User: A proline sits on a target loop just before a short helix, with aromatic rings from a minibinder gathered around it. The target is a metallopeptidase family protein from a Christensenellaceae bacterium.

Target: MNIDCFVSTVENLCQKLPDKIFEGLNLGIGISEEIKLHPKTKKHKAPLYIFGEYRYGIHTGCGILLYYGSFINAYPGISEELLKKKIEETLKHELMHHLETQAGERKLAIADAMRLKGYCDT

Starting binder: NKKFRWVNFKGQDSEFWGDFFREQFDTKADRVRAEIVKDKDDEEELDEYEEIFESLIDELEEADDDEEIQELADELYDNLIKVIQLWLSLRQ

This is the structural model for those sequences.
Amino acid sequence: MNIDCFVSTVENLCQKLPDKIFEGLNLGIGISEEIKLHPKTKKHKAPLYIFGEYRYGIHTGCGILLYYGSFINAYPGISEELLKKKIEETLKHELMHHLETQAGERKLAIADAMRLKGYCDT
Amino acid sequence: NKKFRWVNFKGQDSEFWGDFFREQFDTKADRVRAEIVKDKDDEEELDEYEEIFESLIDELEEADDDEEIQELADELYDNLIKVIQLWLSLRQ
């Protein structure tokens, strides 16, 4: 699978997801040609690939990064069908982190509003 | 030297939204059940979210109108967020 097909696969998967799940994902979804290795790879005989990353910064925002190079190198000889399933699993995992981040931010905002309400009781 | 590509996710297709909400809700509900410390109030809260989920998913499966579909998806999303917030509260 070439990079153009990988990008199209991710775009097609995103088109099937509820539009609200992308709310607050202001840094978007990026695909890097890089092979990303876990720092502990130095201690292993085989590479420990990183396939995806959810990035969250209070001041920078939320984004997802997928490592095309890691997918291609981790699954030699895999069918295109099975590779698409691996891509889908990784994307959904990173979006799960985004849902958790959004739920945590809403929880904090509700708590702050309730505290302000308590202080303003007269 | 490394190339970088941005994903375009415009043109959302609502056909598979029910499948997505089912998968996510079941996953989060299972996490809540694994974390429950036998508090009946937490179990009743999850049961309420499950009732709301099943009602909304049934309506979504029968909806034909884009505006109705969008409203149901928004309600399913809000209900899912409540289940996730319950799970986060139990981890403390």

How do they fit together?

Advisor: All structures and binding effects here come from computation, not experiment. The proline is the target's P18, met by W17, F20 and F21 of the binder's first helix. The binder's first strand pairs with target residues I29 to E33, and its third helix lies against target L99, E100 and A103.

Each candidate is compared with the template, the best design so far. Mutated positions are the binder's, and the partners they touch are the target's.

User: L88, on the third helix, rests against A103. What does L88Q do?

Advisor: Predicted affinity rises, making this the template. Glutamine hydrogen-bonds to the backbone of E100, which suggests that this spot suits a slim polar side chain.

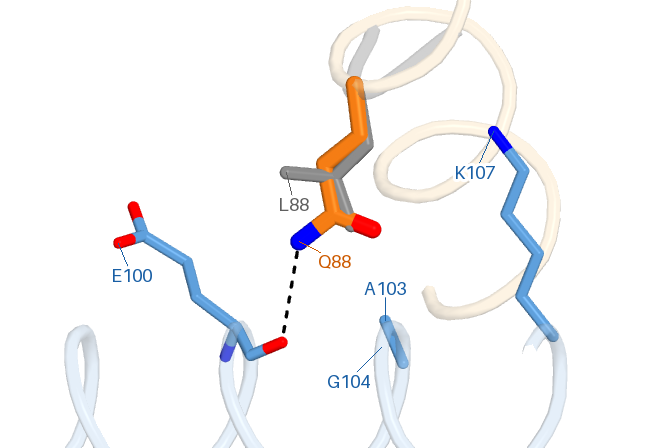
L88Q near target E100, A103, G104 and K107, with the old side chain gray, the new one orange and target residues blue. Here and below, any dashes link polar atoms that lie close in one sampled model; the text counts only contacts that most of the models share.

User: R91, further along that helix, has no stable partner. What about R91A?

Advisor: The candidate ranks much worse. Alanine has no partner either, and the contacts don't explain the drop.

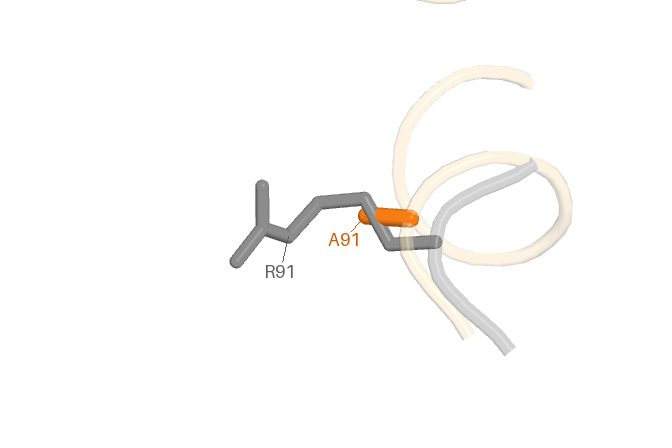
R91A, with no target residue near enough to draw.

User: And Q88Y, replacing the glutamine bonded to E100's backbone?

Advisor: Predicted affinity falls sharply. Tyrosine keeps that bond and adds packing against E100, A103 and G104, so the bond alone is not enough. The ring may be too bulky here.

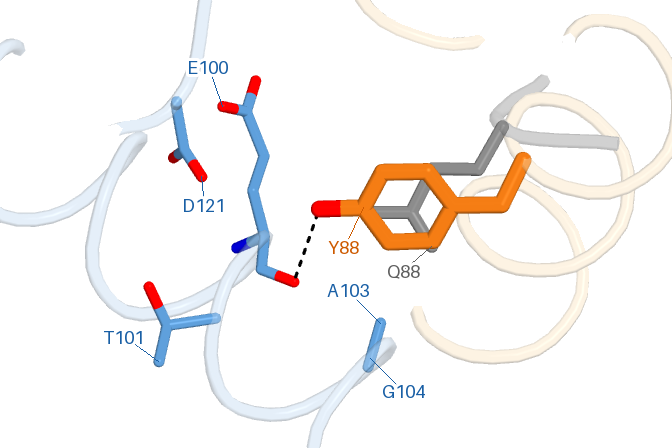
Q88Y near target E100, A103 and G104.

User: Next come W17M, Y77V and Q88R. W17 bonds to L17's backbone and touches L17 and P18. Y77 covers K20, I21 and L99, and Q88 bonds to E100.

Advisor: This ranks far worse, with no reliable placement of the binder. Losing two large rings may strip away needed packing, but the three effects can't be separated.

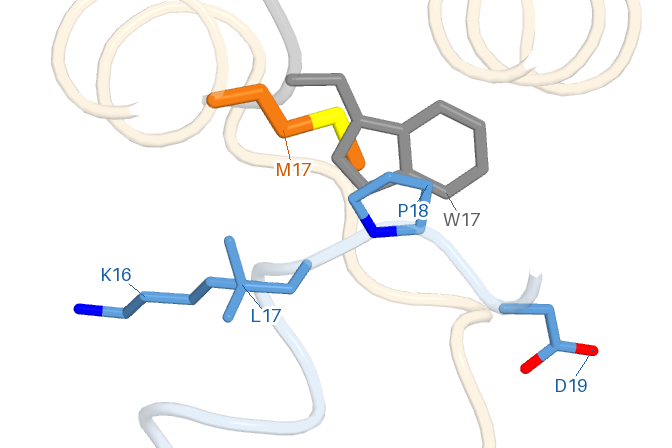
W17M near target K16, L17, P18 and D19.

User: What about F4R, F16Y and F20R? Strand residue F4 touches G30 and L65. On the first helix, F16 touches K16, and F20 lies on L17, P18 and I21.

Advisor: Predicted affinity is much lower, and the binding position becomes uncertain. Two charged arginines probably suit those nonpolar patches poorly.

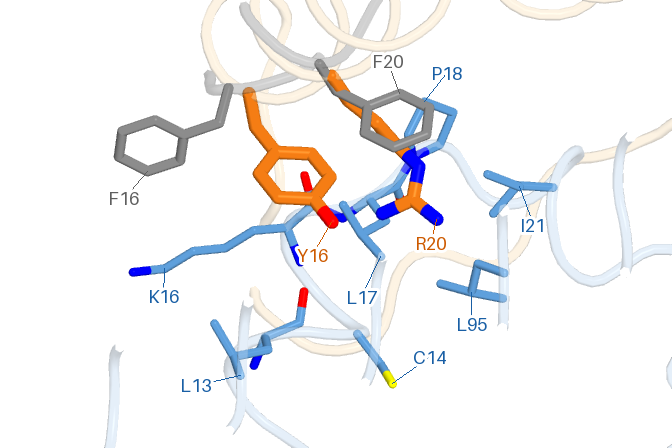
F20R and F16Y overlaid on the template's pose, near target K16, L17, P18 and I21.

User: Suppose F16Y comes with D13L and K28Q. Loop residue D13 makes a backbone bond with Q15 and, like F16, touches K16. K28, on the first helix, forms a salt bridge with E100.

Advisor: Predicted affinity increases, and all three enter the template. Y16 touches K16 and L17 and hydrogen-bonds to K92, while L13 has no lasting contact and Q28 only grazes M96. The tyrosine hydroxyl may help, though nothing isolates it.

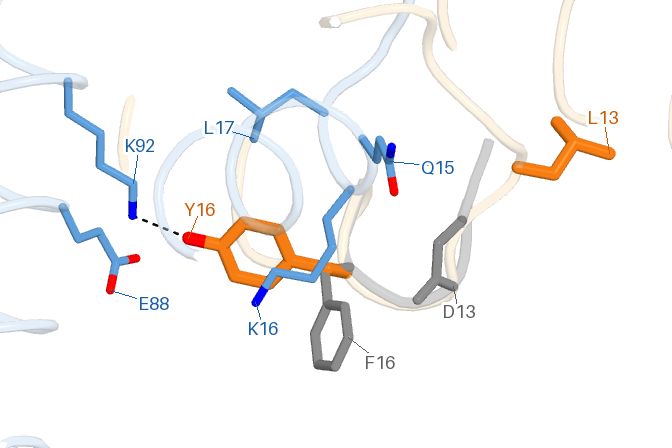
F16Y and D13L near target Q15, K16, L17 and K92.

User: How about F9P, W17I and K82E? Loop residue F9 touches C14, F22, G28 and I29. W17 lies on L17 and P18, now bonding to K16's backbone. K82, on the third helix, has no partner.

Advisor: The candidate ranks far worse. P9 loses G28, I17 keeps only P18, and E82 stays unpaired. Isoleucine lacks tryptophan's broad face and hydrogen-bond donor, a plausible part of the cost.

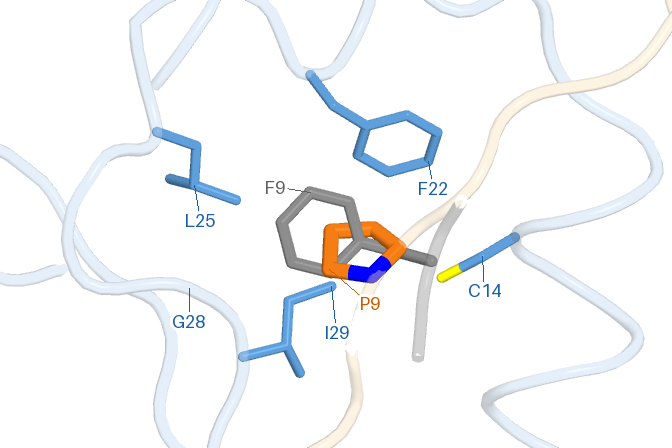
F9P near target C14, F22, G28 and I29.

User: Take F21L, E23D and D74R. F21 touches P18, E23 forms a salt bridge with K92, and D74, on the third helix, brushes K20.

Advisor: Predicted affinity decreases steeply, and no dependable complex emerges. Aspartate may be too short for K92, and arginine may repel K20, but both are guesses.

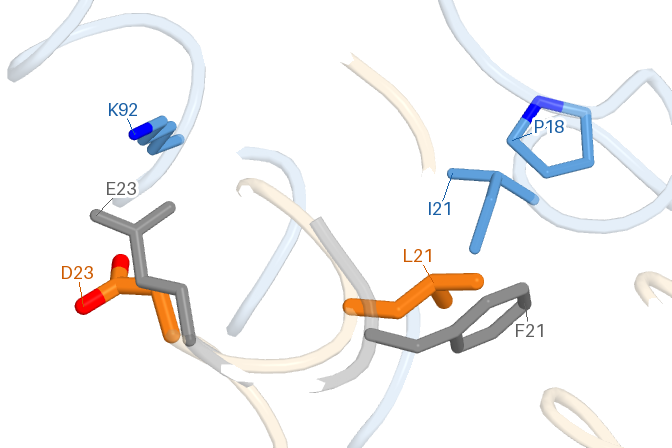
F21L and E23D near target P18, I21 and K92.

User: What of R5L, W17Y and Y77M? Strand residue R5 touches I3 and V7, pairs with D4's charge and makes a backbone bond with I31. W17 holds the K16 to P18 stretch, and Y77 covers K20, I21 and L99.

Advisor: It ranks much worse. L5 keeps only V7, Y17 packs without the hydrogen bond, and M77 trades L99 for P18. Binder K3 also loses its backbone bond to E33, so loosened strand pairing is a likely contributor.

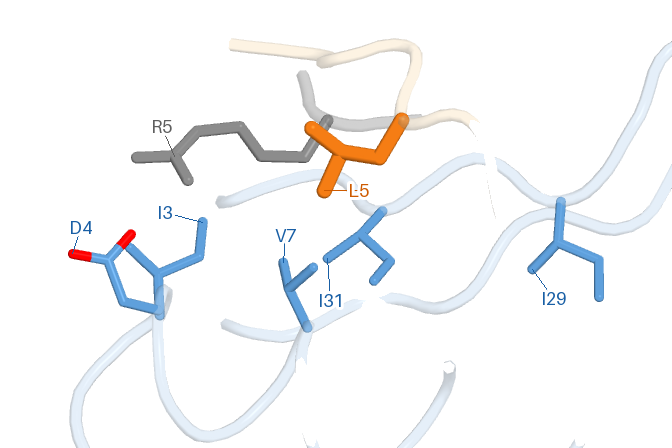
R5L near target I3, D4, V7 and I31.

User: And F4Y, F21I and D78M? F4 touches G30, I31 and L65, F21 touches P18, and D78, on the third helix, forms a salt bridge with R106.

Advisor: Predicted affinity is far lower. Y4 shifts to S32 and L65, while I21 and M78 hold nothing. The bond between binder K3 and E33 goes again, so the cost may be spread across strand and helices.

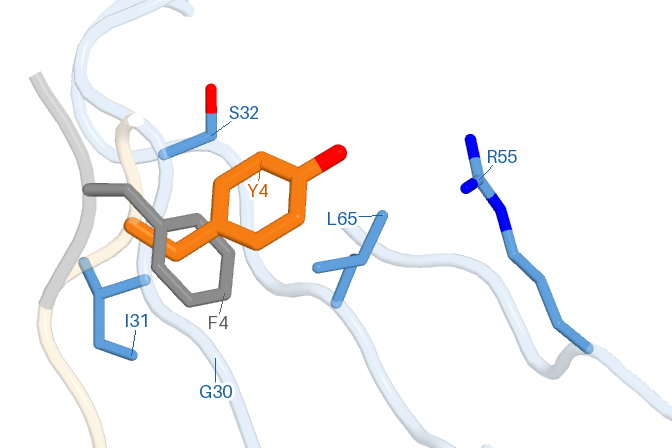
F4Y near target G30, I31, S32 and L65.

User: Consider V7I, Y77D and L80Q. The binder's V7 nestles among V10, E11, I29 and I31, with a backbone bond to I29. Y77 covers K20, I21 and L99, and nearby L80 grazes L99.

Advisor: This ranks far worse, without a trustworthy binding position. Putting two polar side chains by the nonpolar L99 patch could be responsible, though V7I can't be cleared.

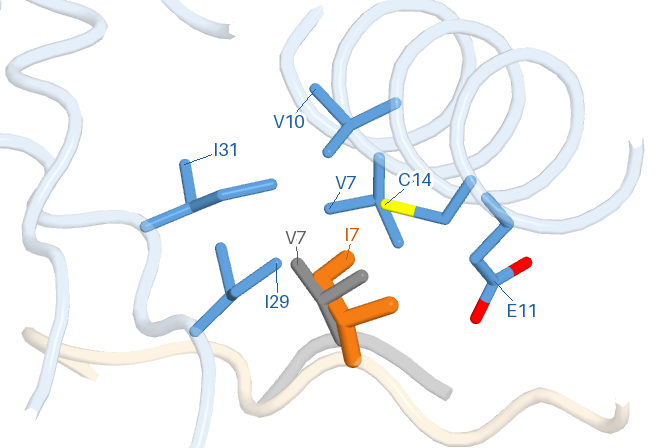
V7I near target V10, E11, I29 and I31.

User: What about F4L, F21G and Q85W? F4 touches G30, I31 and L65, and F21 touches P18. Q85, on the third helix, lies against A103 and bonds to its backbone.

Advisor: Predicted affinity falls a long way, and the binder's placement is unresolved. Glycine removes a ring and tends to weaken helices, while tryptophan may crowd A103.

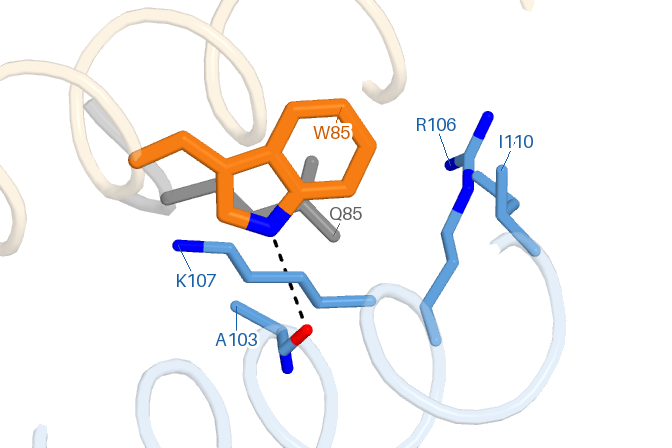
Q85W near target A103, R106 and K107.

User: Q24, on the first helix, only skims L99. What happens with Q24F?

Advisor: Predicted affinity decreases. The ring reaches K92, M96 and L99, but binder Y16 loses L17 and its bond to K92. The new packing seems to displace something more useful.

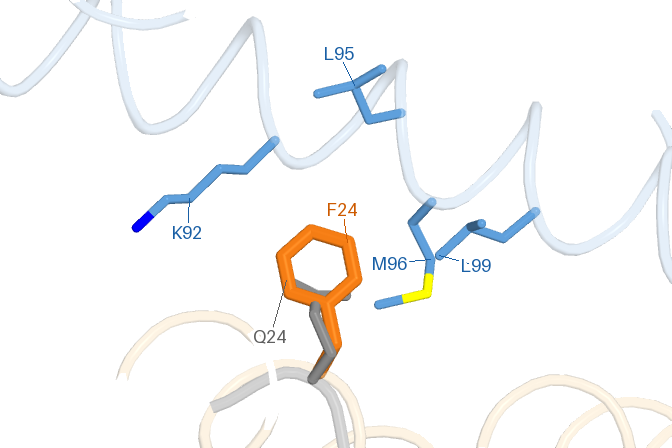
Q24F near target K92, M96 and L99.

User: How do S14K, T27I and R91A fare? On the first helix, S14 touches K16 and T27 grazes M96. R91 has no partner.

Advisor: The candidate ranks better and becomes the template. K14 and A91 have no stable partners, and I27 still only grazes M96. Binder V7 gains C14, and binder F9 moves to E11 and Q15. That shift doesn't clearly explain the gain. R91A ranked much worse alone, so its effect may depend on context, or the other mutations outweigh it.

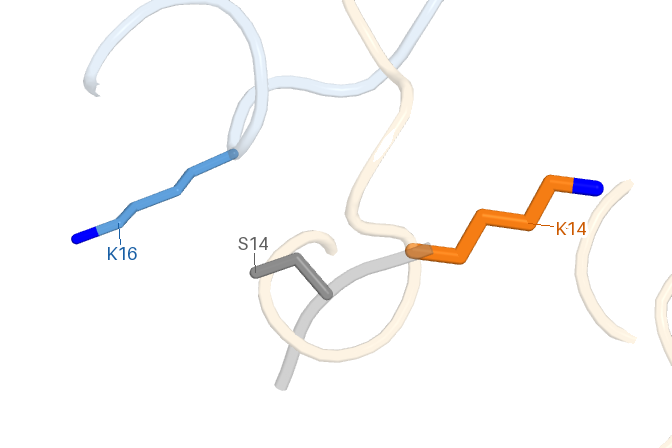
S14K beside target K16.

User: Now F9P and W17I come with I81K. F9 touches E11 and Q15. W17 spans L17, P18 and D19, bonding to L17's backbone. I81, on the third helix, touches A103.

Advisor: Predicted affinity is much lower, and the binder shifts. P9 holds nothing, I17 keeps only P18, and K81 stays on A103. Binder K3 and F4 lose strand contacts too. The recurring F9P and W17I pair is the natural suspect.

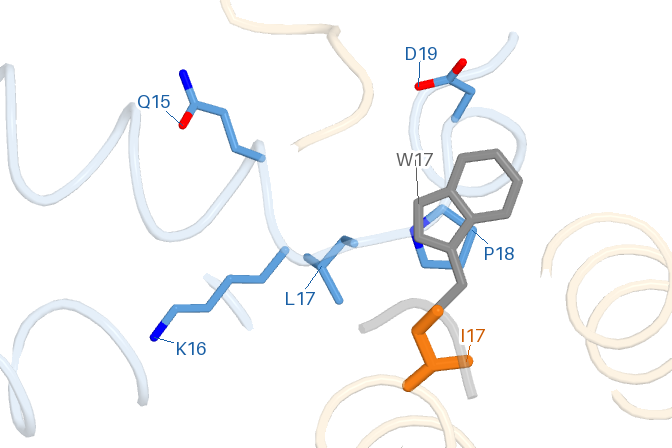
W17I near target K16, L17, P18 and D19.

User: L13 now touches Q15 and K16, with a backbone bond to Q15. What does L13H do?

Advisor: It ranks worse, although histidine keeps the same contacts. Binder F9 swings back toward C14 and F22, and binder V7 loses C14. The loop's arrangement may matter, but the cause is unclear.

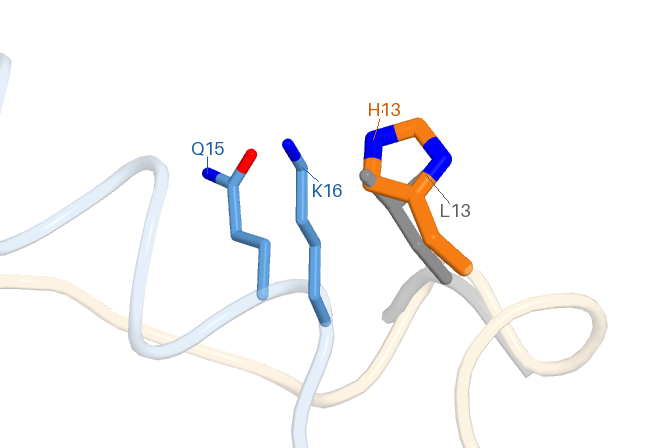
L13H beside target Q15 and K16.

User: And N1R, F21W and Q28L? N1, at the chain's start, has no partner, F21 touches P18, and Q28 brushes M96.

Advisor: Predicted affinity falls. R1 stays free, W21 adds I21, and L28 settles against M96. Binder F9 again swings toward C14 and F22, so the added packing may come at the loop's expense.

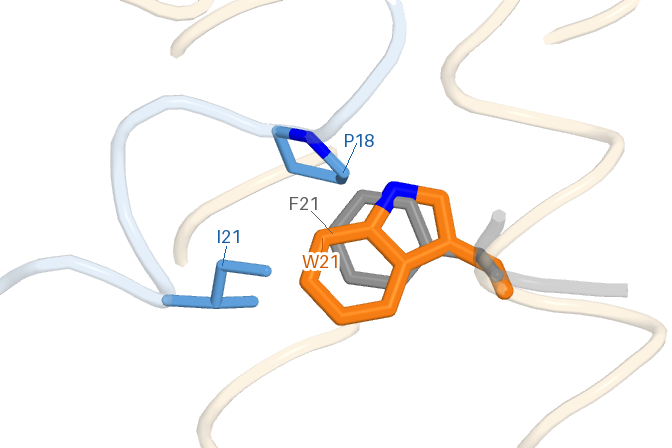
F21W beside target P18 and I21.

User: Which design comes out best?

Advisor: The one carrying D13L, S14K, F16Y, T27I, K28Q, L88Q and R91A. Its predicted affinity is far higher than the start's, and its interface is modelled with confidence.

Best design: NKKFRWVNFKGQLKEYWGDFFREQFDIQADRVRAEIVKDKDDEEELDEYEEIFESLIDELEEADDDEEIQELADELYDNLIKVIQLWQSLAQ

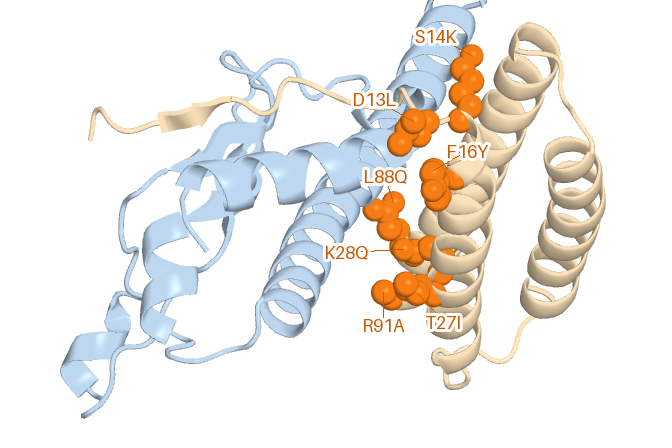
The whole complex, with the target pale blue, the binder pale orange and side chains changed from the start as orange spheres.

User: So what does this target want from a binder?

Advisor: The predictions favor three contact regions. Along target I29 to E33, they favor backbone pairing, with binder F4 and V7 supplying nonpolar packing and R5 meeting target D4. Around target P18, they favor the binder's aromatic W17, F20 and F21, with Y16 and Y77 nearby. On the target helix from K92 to A103, they favor binder E23 and R31 opposite complementary charges, nonpolar I81, I84 and W87, and glutamines at 85 and 88 bonding to the backbone.

They disfavor shrinking those aromatics or putting charges on the nonpolar patches, though that evidence comes from combined mutations. Single mutations argue against tyrosine at 88, phenylalanine at 24 and histidine at 13, and show that more contact need not mean higher predicted affinity.